Nanobody design against a YtkA-like domain-containing protein

The target, a YtkA-like domain-containing protein from Alphaproteobacteria: MELDLSTTRPSSFKKFIVSVNSSLTPIAINKIHSWEIRVKTPDGRPVNDATITIIGGMPMHQHGMPTAPRVTKNLGQGRYLLEGMKFSMTGWWELIVQIDAGSFQDNVTFNLMLR

The starting nanobody, numbered sequentially rather than by an antibody scheme: QVQLVESGGGLVQAGGSLRLSCAASGIIVELLSVAWYRQDPGKQRALVARINYGGSADYDDSVKGRFTISRDNAKNTVHLQMNSLKPEDTAVYYCNAAVRGDSRFYWGQGTQVTVSS

Co-folded model of the target and the binder:
Amino acid sequence: MELDLSTTRPSSFKKFIVSVNSSLTPIAINKIHSWEIRVKTPDGRPVNDATITIIGGMPMHQHGMPTAPRVTKNLGQGRYLLEGMKFSMTGWWELIVQIDAGSFQDNVTFNLMLR
Amino acid sequence: QVQLVESGGGLVQAGGSLRLSCAASGIIVELLSVAWYRQDPGKQRALVARINYGGSADYDDSVKGRFTISRDNAKNTVHLQMNSLKPEDTAVYYCNAAVRGDSRFYWGQGTQVTVSS
């Protein structure tokens, strides 16, 4: 299976451009940490009023993340601090991000291959 | 506790139609943004169609004009009407819901659609 490992992607219906950045580089297994999520319109304007939901899981295993990460701060300029990230195993993780910005909603999927 | 149950999958010849249903329990469907994903064998799930809680719908380009997503509030169910089916539409279809103003996602267990040539 060929996976797109990009950390900046257009959302599924192209309503947003979404970037993710982990505070741990490289990501260590079983270490709680934070991510920054950046949301822009396709023409580059920041999206400042989004509700962001993330769910992670391993498609080849029957479990998700050991934690329930959530946005804890709106950092301005389309940036959101997501706390409570933790990955319990090496392998392929699928992260589905939903963005709700009022009358516009979209999803985007990110892939991680953790070693 | 919110649950989603898909139904309506099956085997159909190319050019035929199927209607998938995603029945919600534990929450009224009006509070949900509901999406259909499909998973081709050996591939990652891809978003096919979405209806937001306000009733507007979005579609992947590969299904526009052939698929219609709709919400039946009386039956607490979201439907995906799939017309002019092609062998490329063969996949497991999953219903996904997010609750308005909440951080929770819910998935159904999937329903198989097989389109023979």

Every structure and binding outcome here is a computed prediction, and nothing has been measured.

The binder bearing Y53T/D58Y is predicted to engage the target far less tightly than the starting design does. In the binder's CDR2, Tyr53 rests against target Gln105, while Asp58 lies on target Phe13 and forms a salt bridge with Lys15. The mutant swaps a ring for a short side chain and a charge for a ring. It finds no reliable binding position, and either edit could be responsible.

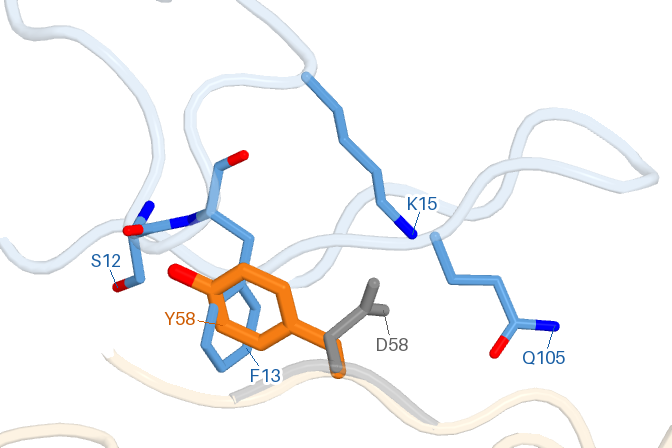
D58Y laid onto the earlier pose near target Phe13 and Lys15, with the old side chain gray, the new one orange and target residues blue. The close-ups each come from a single predicted structure, whose polar contacts are dashed; the discussion ignores those that don't recur across predictions.

With S103G/F105K applied, binding is presumably much reduced. In CDR3, Ser103 only grazes target Thr53, but Phe105 covers target Thr53, Ile55, Ile96 and Gln98. No convincing complex forms. A charged lysine probably suits this largely nonpolar patch poorly, though glycine may also loosen the loop.

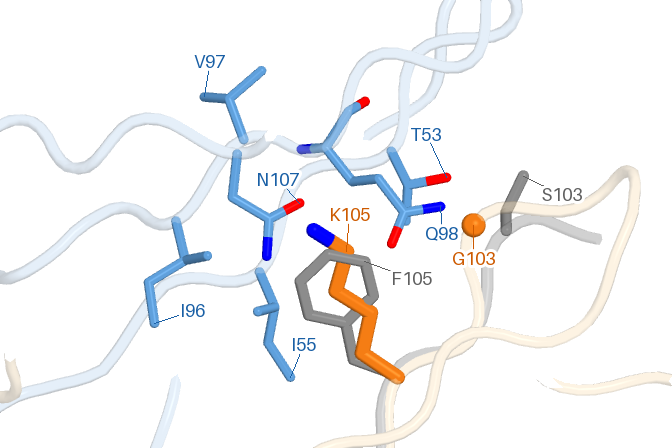
S103G/F105K laid onto the earlier pose beside target Thr53, Ile55 and Ile96.

For D58N/A98T, the model expects binding to fall sharply. Asparagine keeps the shape of binder Asp58 without its charge, and threonine enlarges CDR3 Ala98, which just reaches target Gln98. The mutant has no dependable placement, so contacts cannot separate the edits.

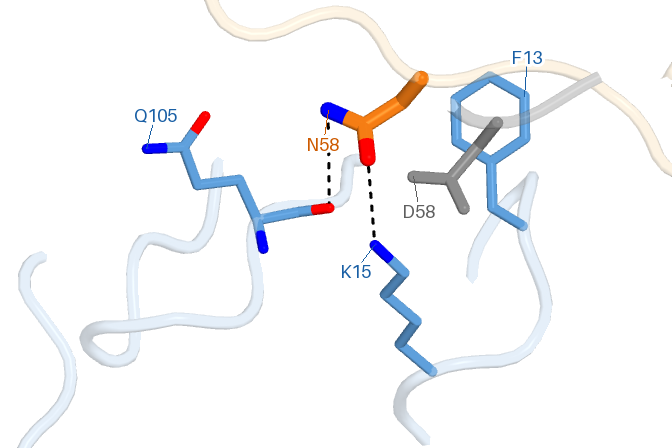
D58N beside target Phe13, Lys15 and Gln105.

The binder bearing F105H is predicted to engage the target far more tightly than the running best does. Of the phenylalanine's partners, histidine keeps only target Ile55. Elsewhere, the backbone of binder Tyr53 gains a hydrogen bond to target Gln105, and binder Arg100 forms a salt bridge with target Asp100. Binder Tyr37 loses its hydrogen bond to target Asn107, and binder Arg50 stops resting on target Gln105. The smaller, more polar ring may let the nanobody settle more favorably. F105H is carried forward.

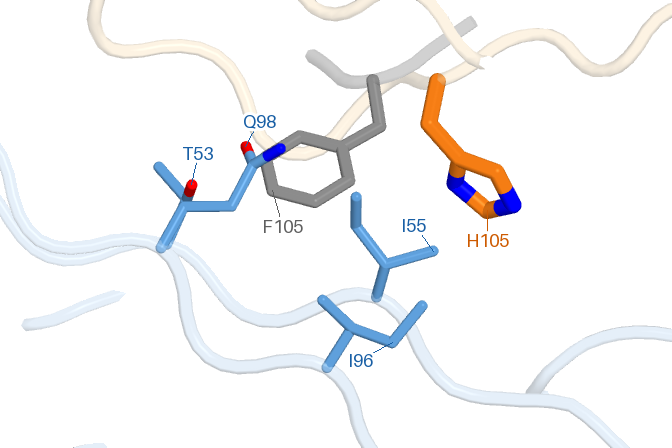
F105H beside target Thr53, Ile55, Ile96 and Gln98.

With N52F/G101D applied, binding is presumably much weaker, and the nanobody docks differently. CDR2 Asn52 lies against target Gln105, whereas the phenylalanine lands on target Ile96. CDR3 Gly101 skims target Thr51 and Thr53, but the aspartate has no steady partner. The new hydrophobic contact apparently cannot compensate for the changed arrangement.

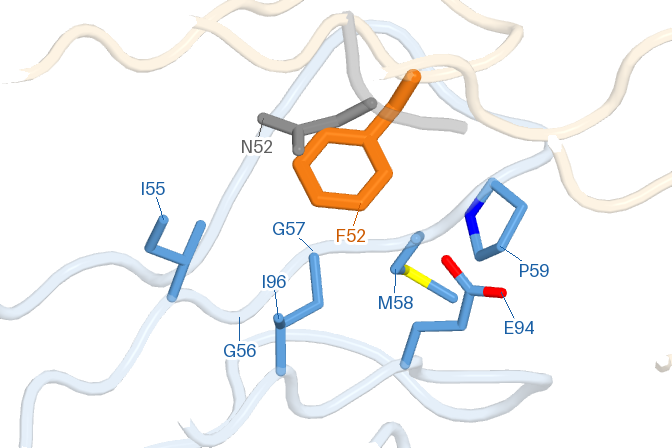
N52F near target Ile55, Pro59 and Ile96, with the old binder laid onto the new pose.

For R100K/H105Y, the model expects a large drop in binding. Lysine keeps the charge of CDR3 Arg100 but loses the salt bridge to target Asp100, while tyrosine meets target Ile55 as histidine does. Binder Tyr37 regains target Asn107, and binder Tyr53 loses its backbone bond to target Gln105. Tyrosine's bulk may undo the advantage of histidine, but neither edit is isolated.

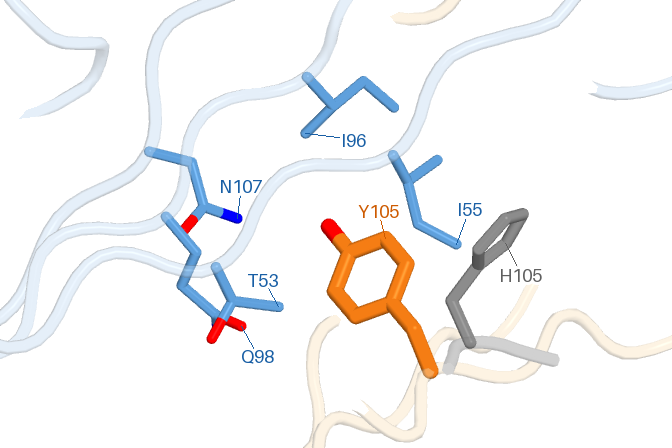
H105Y beside target Ile55, Ile96 and Gln98.

The binder bearing D58Y/D102N is predicted to hold the target far less tightly than the running best does. Tyrosine replaces binder Asp58 beside target Phe13 and Lys15, and asparagine neutralizes CDR3 Asp102, which brushes target Thr53. As with the earlier D58Y mutant, no credible complex emerges, suggesting that a large ring fits poorly at binder position 58.

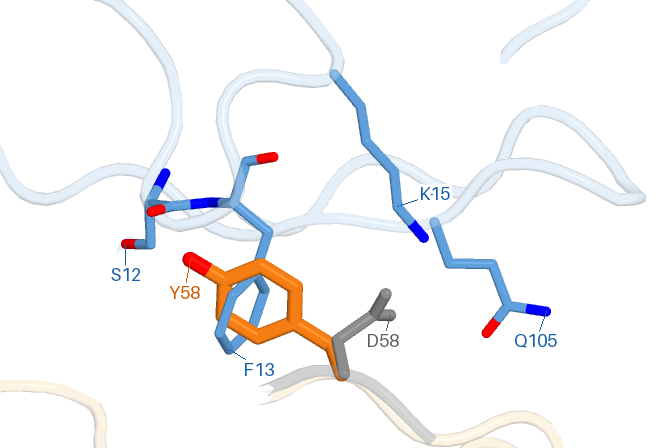
D58Y laid onto the earlier pose near target Phe13, Lys15 and Gln105.

With R50H applied, binding is presumably greatly reduced. CDR2 Arg50 both leans on target Phe13 and hydrogen-bonds to target Asn107. Histidine keeps only the Phe13 contact, so arginine's long reach to a polar partner probably matters.

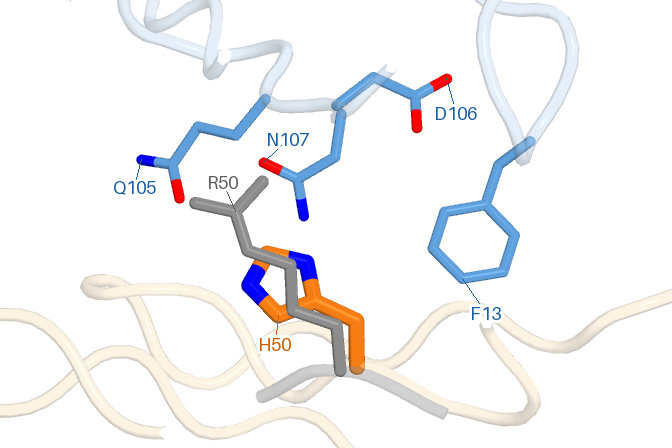
R50H beside target Phe13, Gln105 and Asn107.

For Y53T/G101H, the model expects binding to fall. Binder Thr53 loses tyrosine's packing and backbone bond with target Gln105, His101 finds no lasting partner, and binder Arg100 loses its salt bridge. Framework Tyr37 gains contacts with target Ile96 and Asn107, and framework Leu47 with Asn107, but these apparently do not offset the losses in the loops.

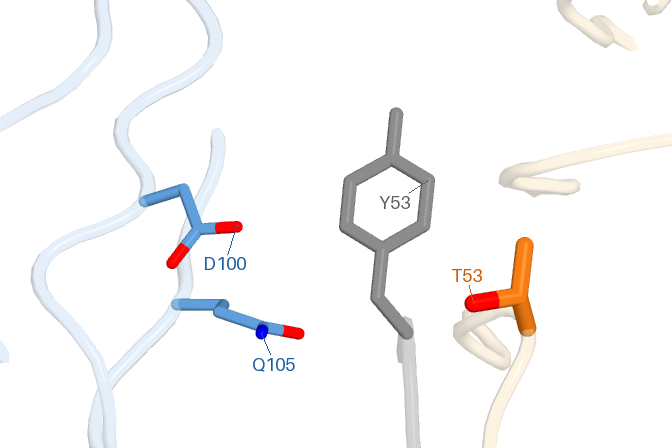
Y53T near target Asp100 and Gln105.

The binder bearing S103K is predicted to bind far less tightly than the running best does. CDR3 Ser103 sits lightly against target Thr53, Ile54, Ile55, Ala68 and Pro69. Lysine grazes only part of this patch, and binder Tyr53 loses its hold on target Gln105. The site has no acidic partner for lysine and probably favors something small.

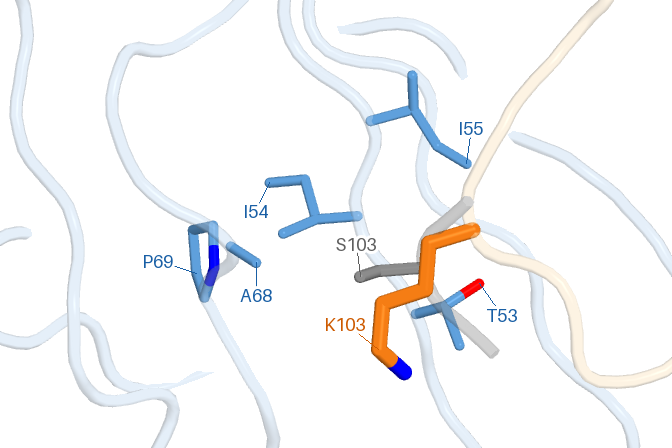
S103K beside target Thr53, Ile55, Ala68 and Pro69.

With Y59R/S103T applied, binding is presumably much reduced. CDR2 position 59 brushes target Phe13 with either side chain, while binder Thr103 shifts toward target Ala68, Pro69 and Arg70. Binder Tyr53 loses target Gln105, and the Arg100 salt bridge to the target breaks. Binder Tyr37 and Leu47 pick up target Asn107, and binder Arg50 returns to Gln105. Even threonine's extra methyl may displace CDR3, although Y59R could contribute.

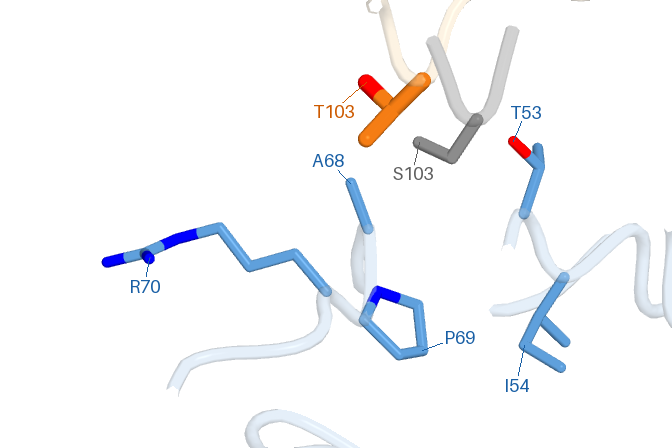
S103T beside target Ala68, Pro69 and Arg70.

For G101Q, the model expects binding to fall. Glutamine gives up the glycine's faint contact with target Thr51 and Thr53 and gains nothing. So small a change in contacts explains little, and CDR3 may need glycine's backbone freedom here.

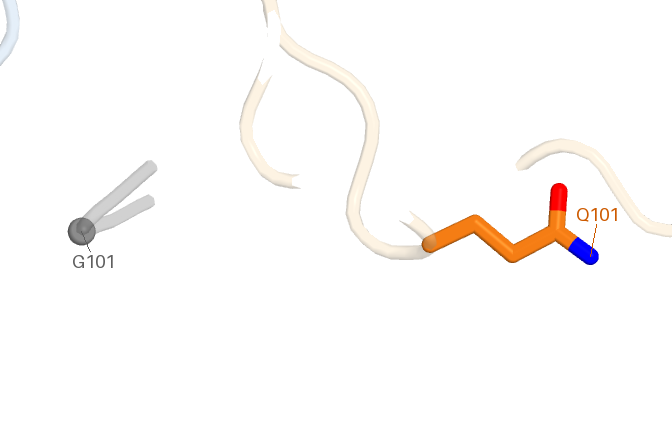
G101Q with the old binder laid onto the new pose and no target residue close enough to draw.

The binder bearing Y53T/H105R is predicted to engage the target far less tightly than the running best does. The edits remove the binder rings that rest on target Gln105 and Ile55, and the mutant cannot be placed reliably. Like lysine earlier, arginine at binder position 105 probably suits the isoleucine surface poorly, though Y53T may share the cost.

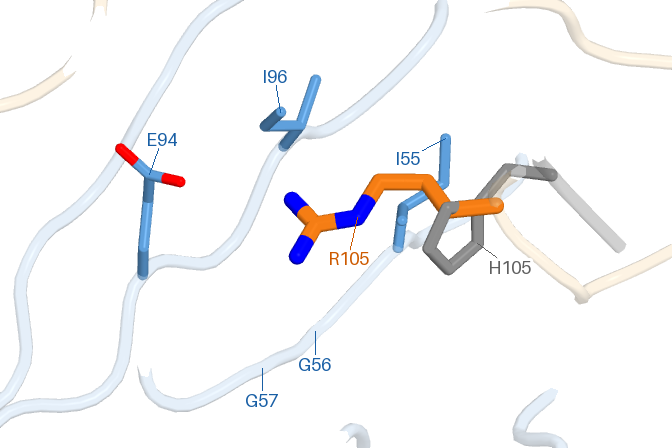
H105R laid onto the earlier pose near target Ile55, Glu94 and Ile96.

With G101L/S103T applied, binding is presumably far weaker. Binder Leu101 makes no steady contact, and binder Thr103 only skims target Thr53 and Ile55. The backbone bond from binder Tyr53 to target Gln105 also disappears. Both edits add bulk where CDR3 seems to prefer small residues.

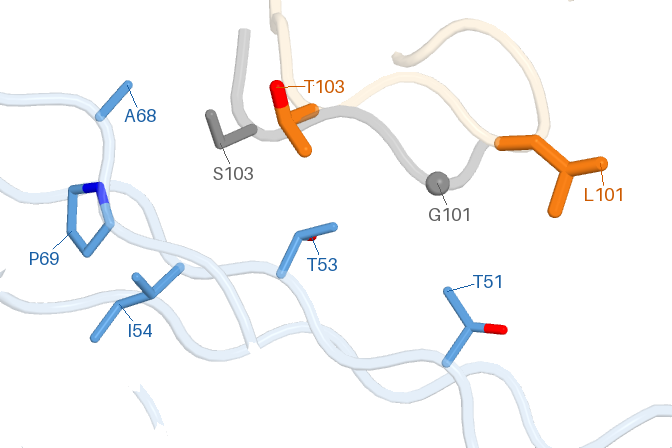
G101L/S103T near target Thr51, Thr53, Ala68 and Pro69.

For Y53W/D102E, the model expects binding to fall. Binder Trp53 still rests on target Gln105 but lacks the backbone bond, and the longer Glu102 merely brushes target Thr53 and Gln98. Binder Asn52 and Arg50 gain hydrogen bonds to target Gln105, yet Arg50 also comes close to target Lys15. Repulsion between these positive charges may outweigh the gains.

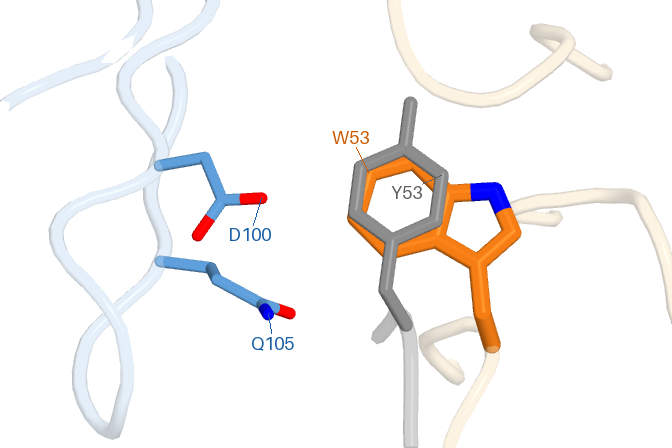
Y53W near target Asp100 and Gln105.

The binder bearing D58S/R100K is predicted to engage the target more tightly than the running best does. Binder Ser58 gives up the salt bridge to target Lys15, keeps Phe13, and now both touches and hydrogen-bonds to target Gln105. Binder Lys100 loses the bridge to target Asp100. Framework Tyr37 gains target Ile96 and Asn107, and framework Leu47 gains Asn107, while binder Arg50 leaves target Phe13 and binder Tyr53 leaves target Gln105. Neither salt bridge appears essential, and the serine's new bond may help, though the edits are not separated. Both are carried forward.

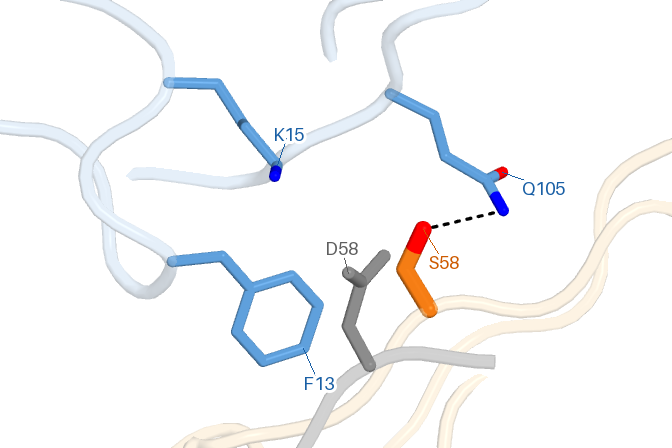
D58S beside target Phe13, Lys15 and Gln105.

With S58A applied, binding is presumably greatly reduced. Alanine removes only the hydroxyl of binder Ser58, yet no trustworthy complex remains. This suggests that the hydrogen bond to target Gln105 matters and that small size alone is not enough.

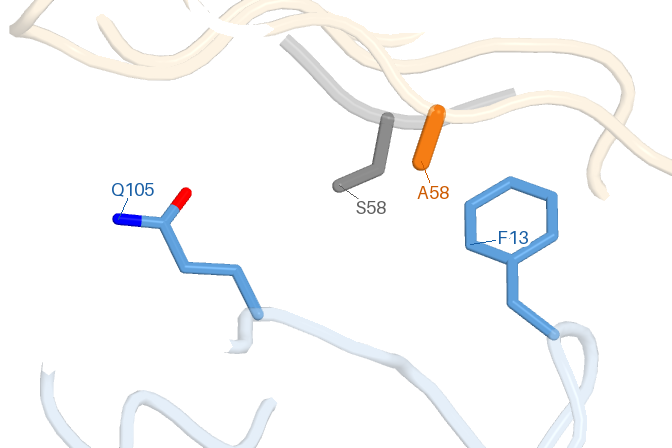
S58A beside target Phe13 and Gln105.

For Y53S/S56R, the model expects binding to rise. Binder Tyr53 by now only grazes target Thr53, Gln98 and Asp100, and serine there has no steady contact. CDR2 Arg56 keeps its predecessor's backbone bond to target Gln105 and also reaches target Ser103, lying against it and hydrogen-bonding to its backbone. Binder Ser33 gains a hydrogen bond to target Gln98, binder Lys100 settles against target Asp100, and framework Gln44 stops packing on target Glu94. Arginine's reach may help, as may shedding a little-used ring. Both edits are kept.

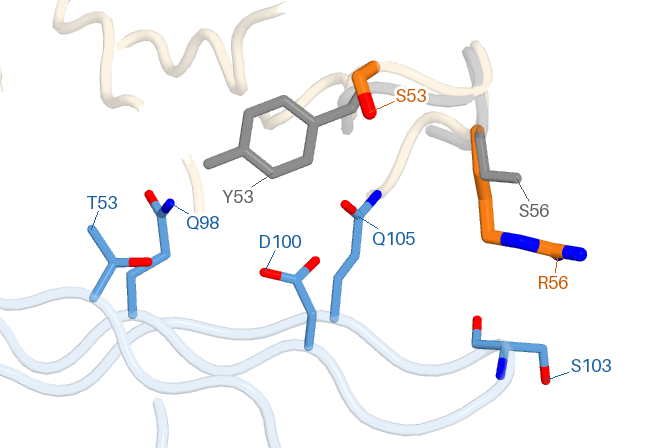
Y53S/S56R near target Asp100, Ser103 and Gln105.

The best design overall carries Y53S/S56R/D58S/R100K/F105H. It has a confidently modelled interface and is predicted to bind far better than the start.

Final sequence: QVQLVESGGGLVQAGGSLRLSCAASGIIVELLSVAWYRQDPGKQRALVARINSGGRASYDDSVKGRFTISRDNAKNTVHLQMNSLKPEDTAVYYCNAAVKGDSRHYWGQGTQVTVSS

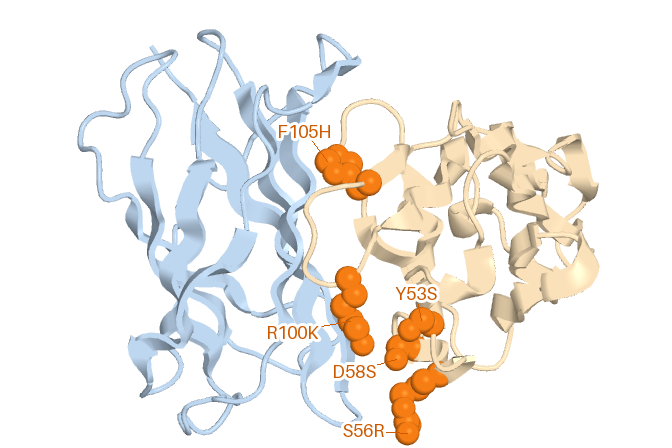
The final complex, with the target pale blue, the binder pale orange and side chains that differ from the start as orange spheres.

The predictions favor a polar CDR2 gathered around target Gln105, with Asn52, Arg56 and a small hydroxyl-bearing Ser58. Binder Arg50 is central, forming a salt bridge with target Asp100 and hydrogen bonds to target Asn107 and the backbones of Ile99 and Asp106. Binder position 53 needs no ring in this setting.

In CDR3, they favor a compact histidine at 105 against target Ile55, glycine at 101 with its backbone bonded to target Thr53, and serine at 103 against target Ala68 and Pro69. The framework contacts are not tested by edits but look worth keeping. Binder Tyr37 and Trp107 cover target Ile96, binder Leu47 lies on target Phe13, and binder Gln44 and Arg45 engage target Glu94.

The predictions argue against shortening binder Arg50, removing the Ser58 hydroxyl, or enlarging positions 101 and 103. With less certainty, since these edits come only in pairs, they also disfavor a large ring at binder position 52 or 58 and a long positive side chain at 105.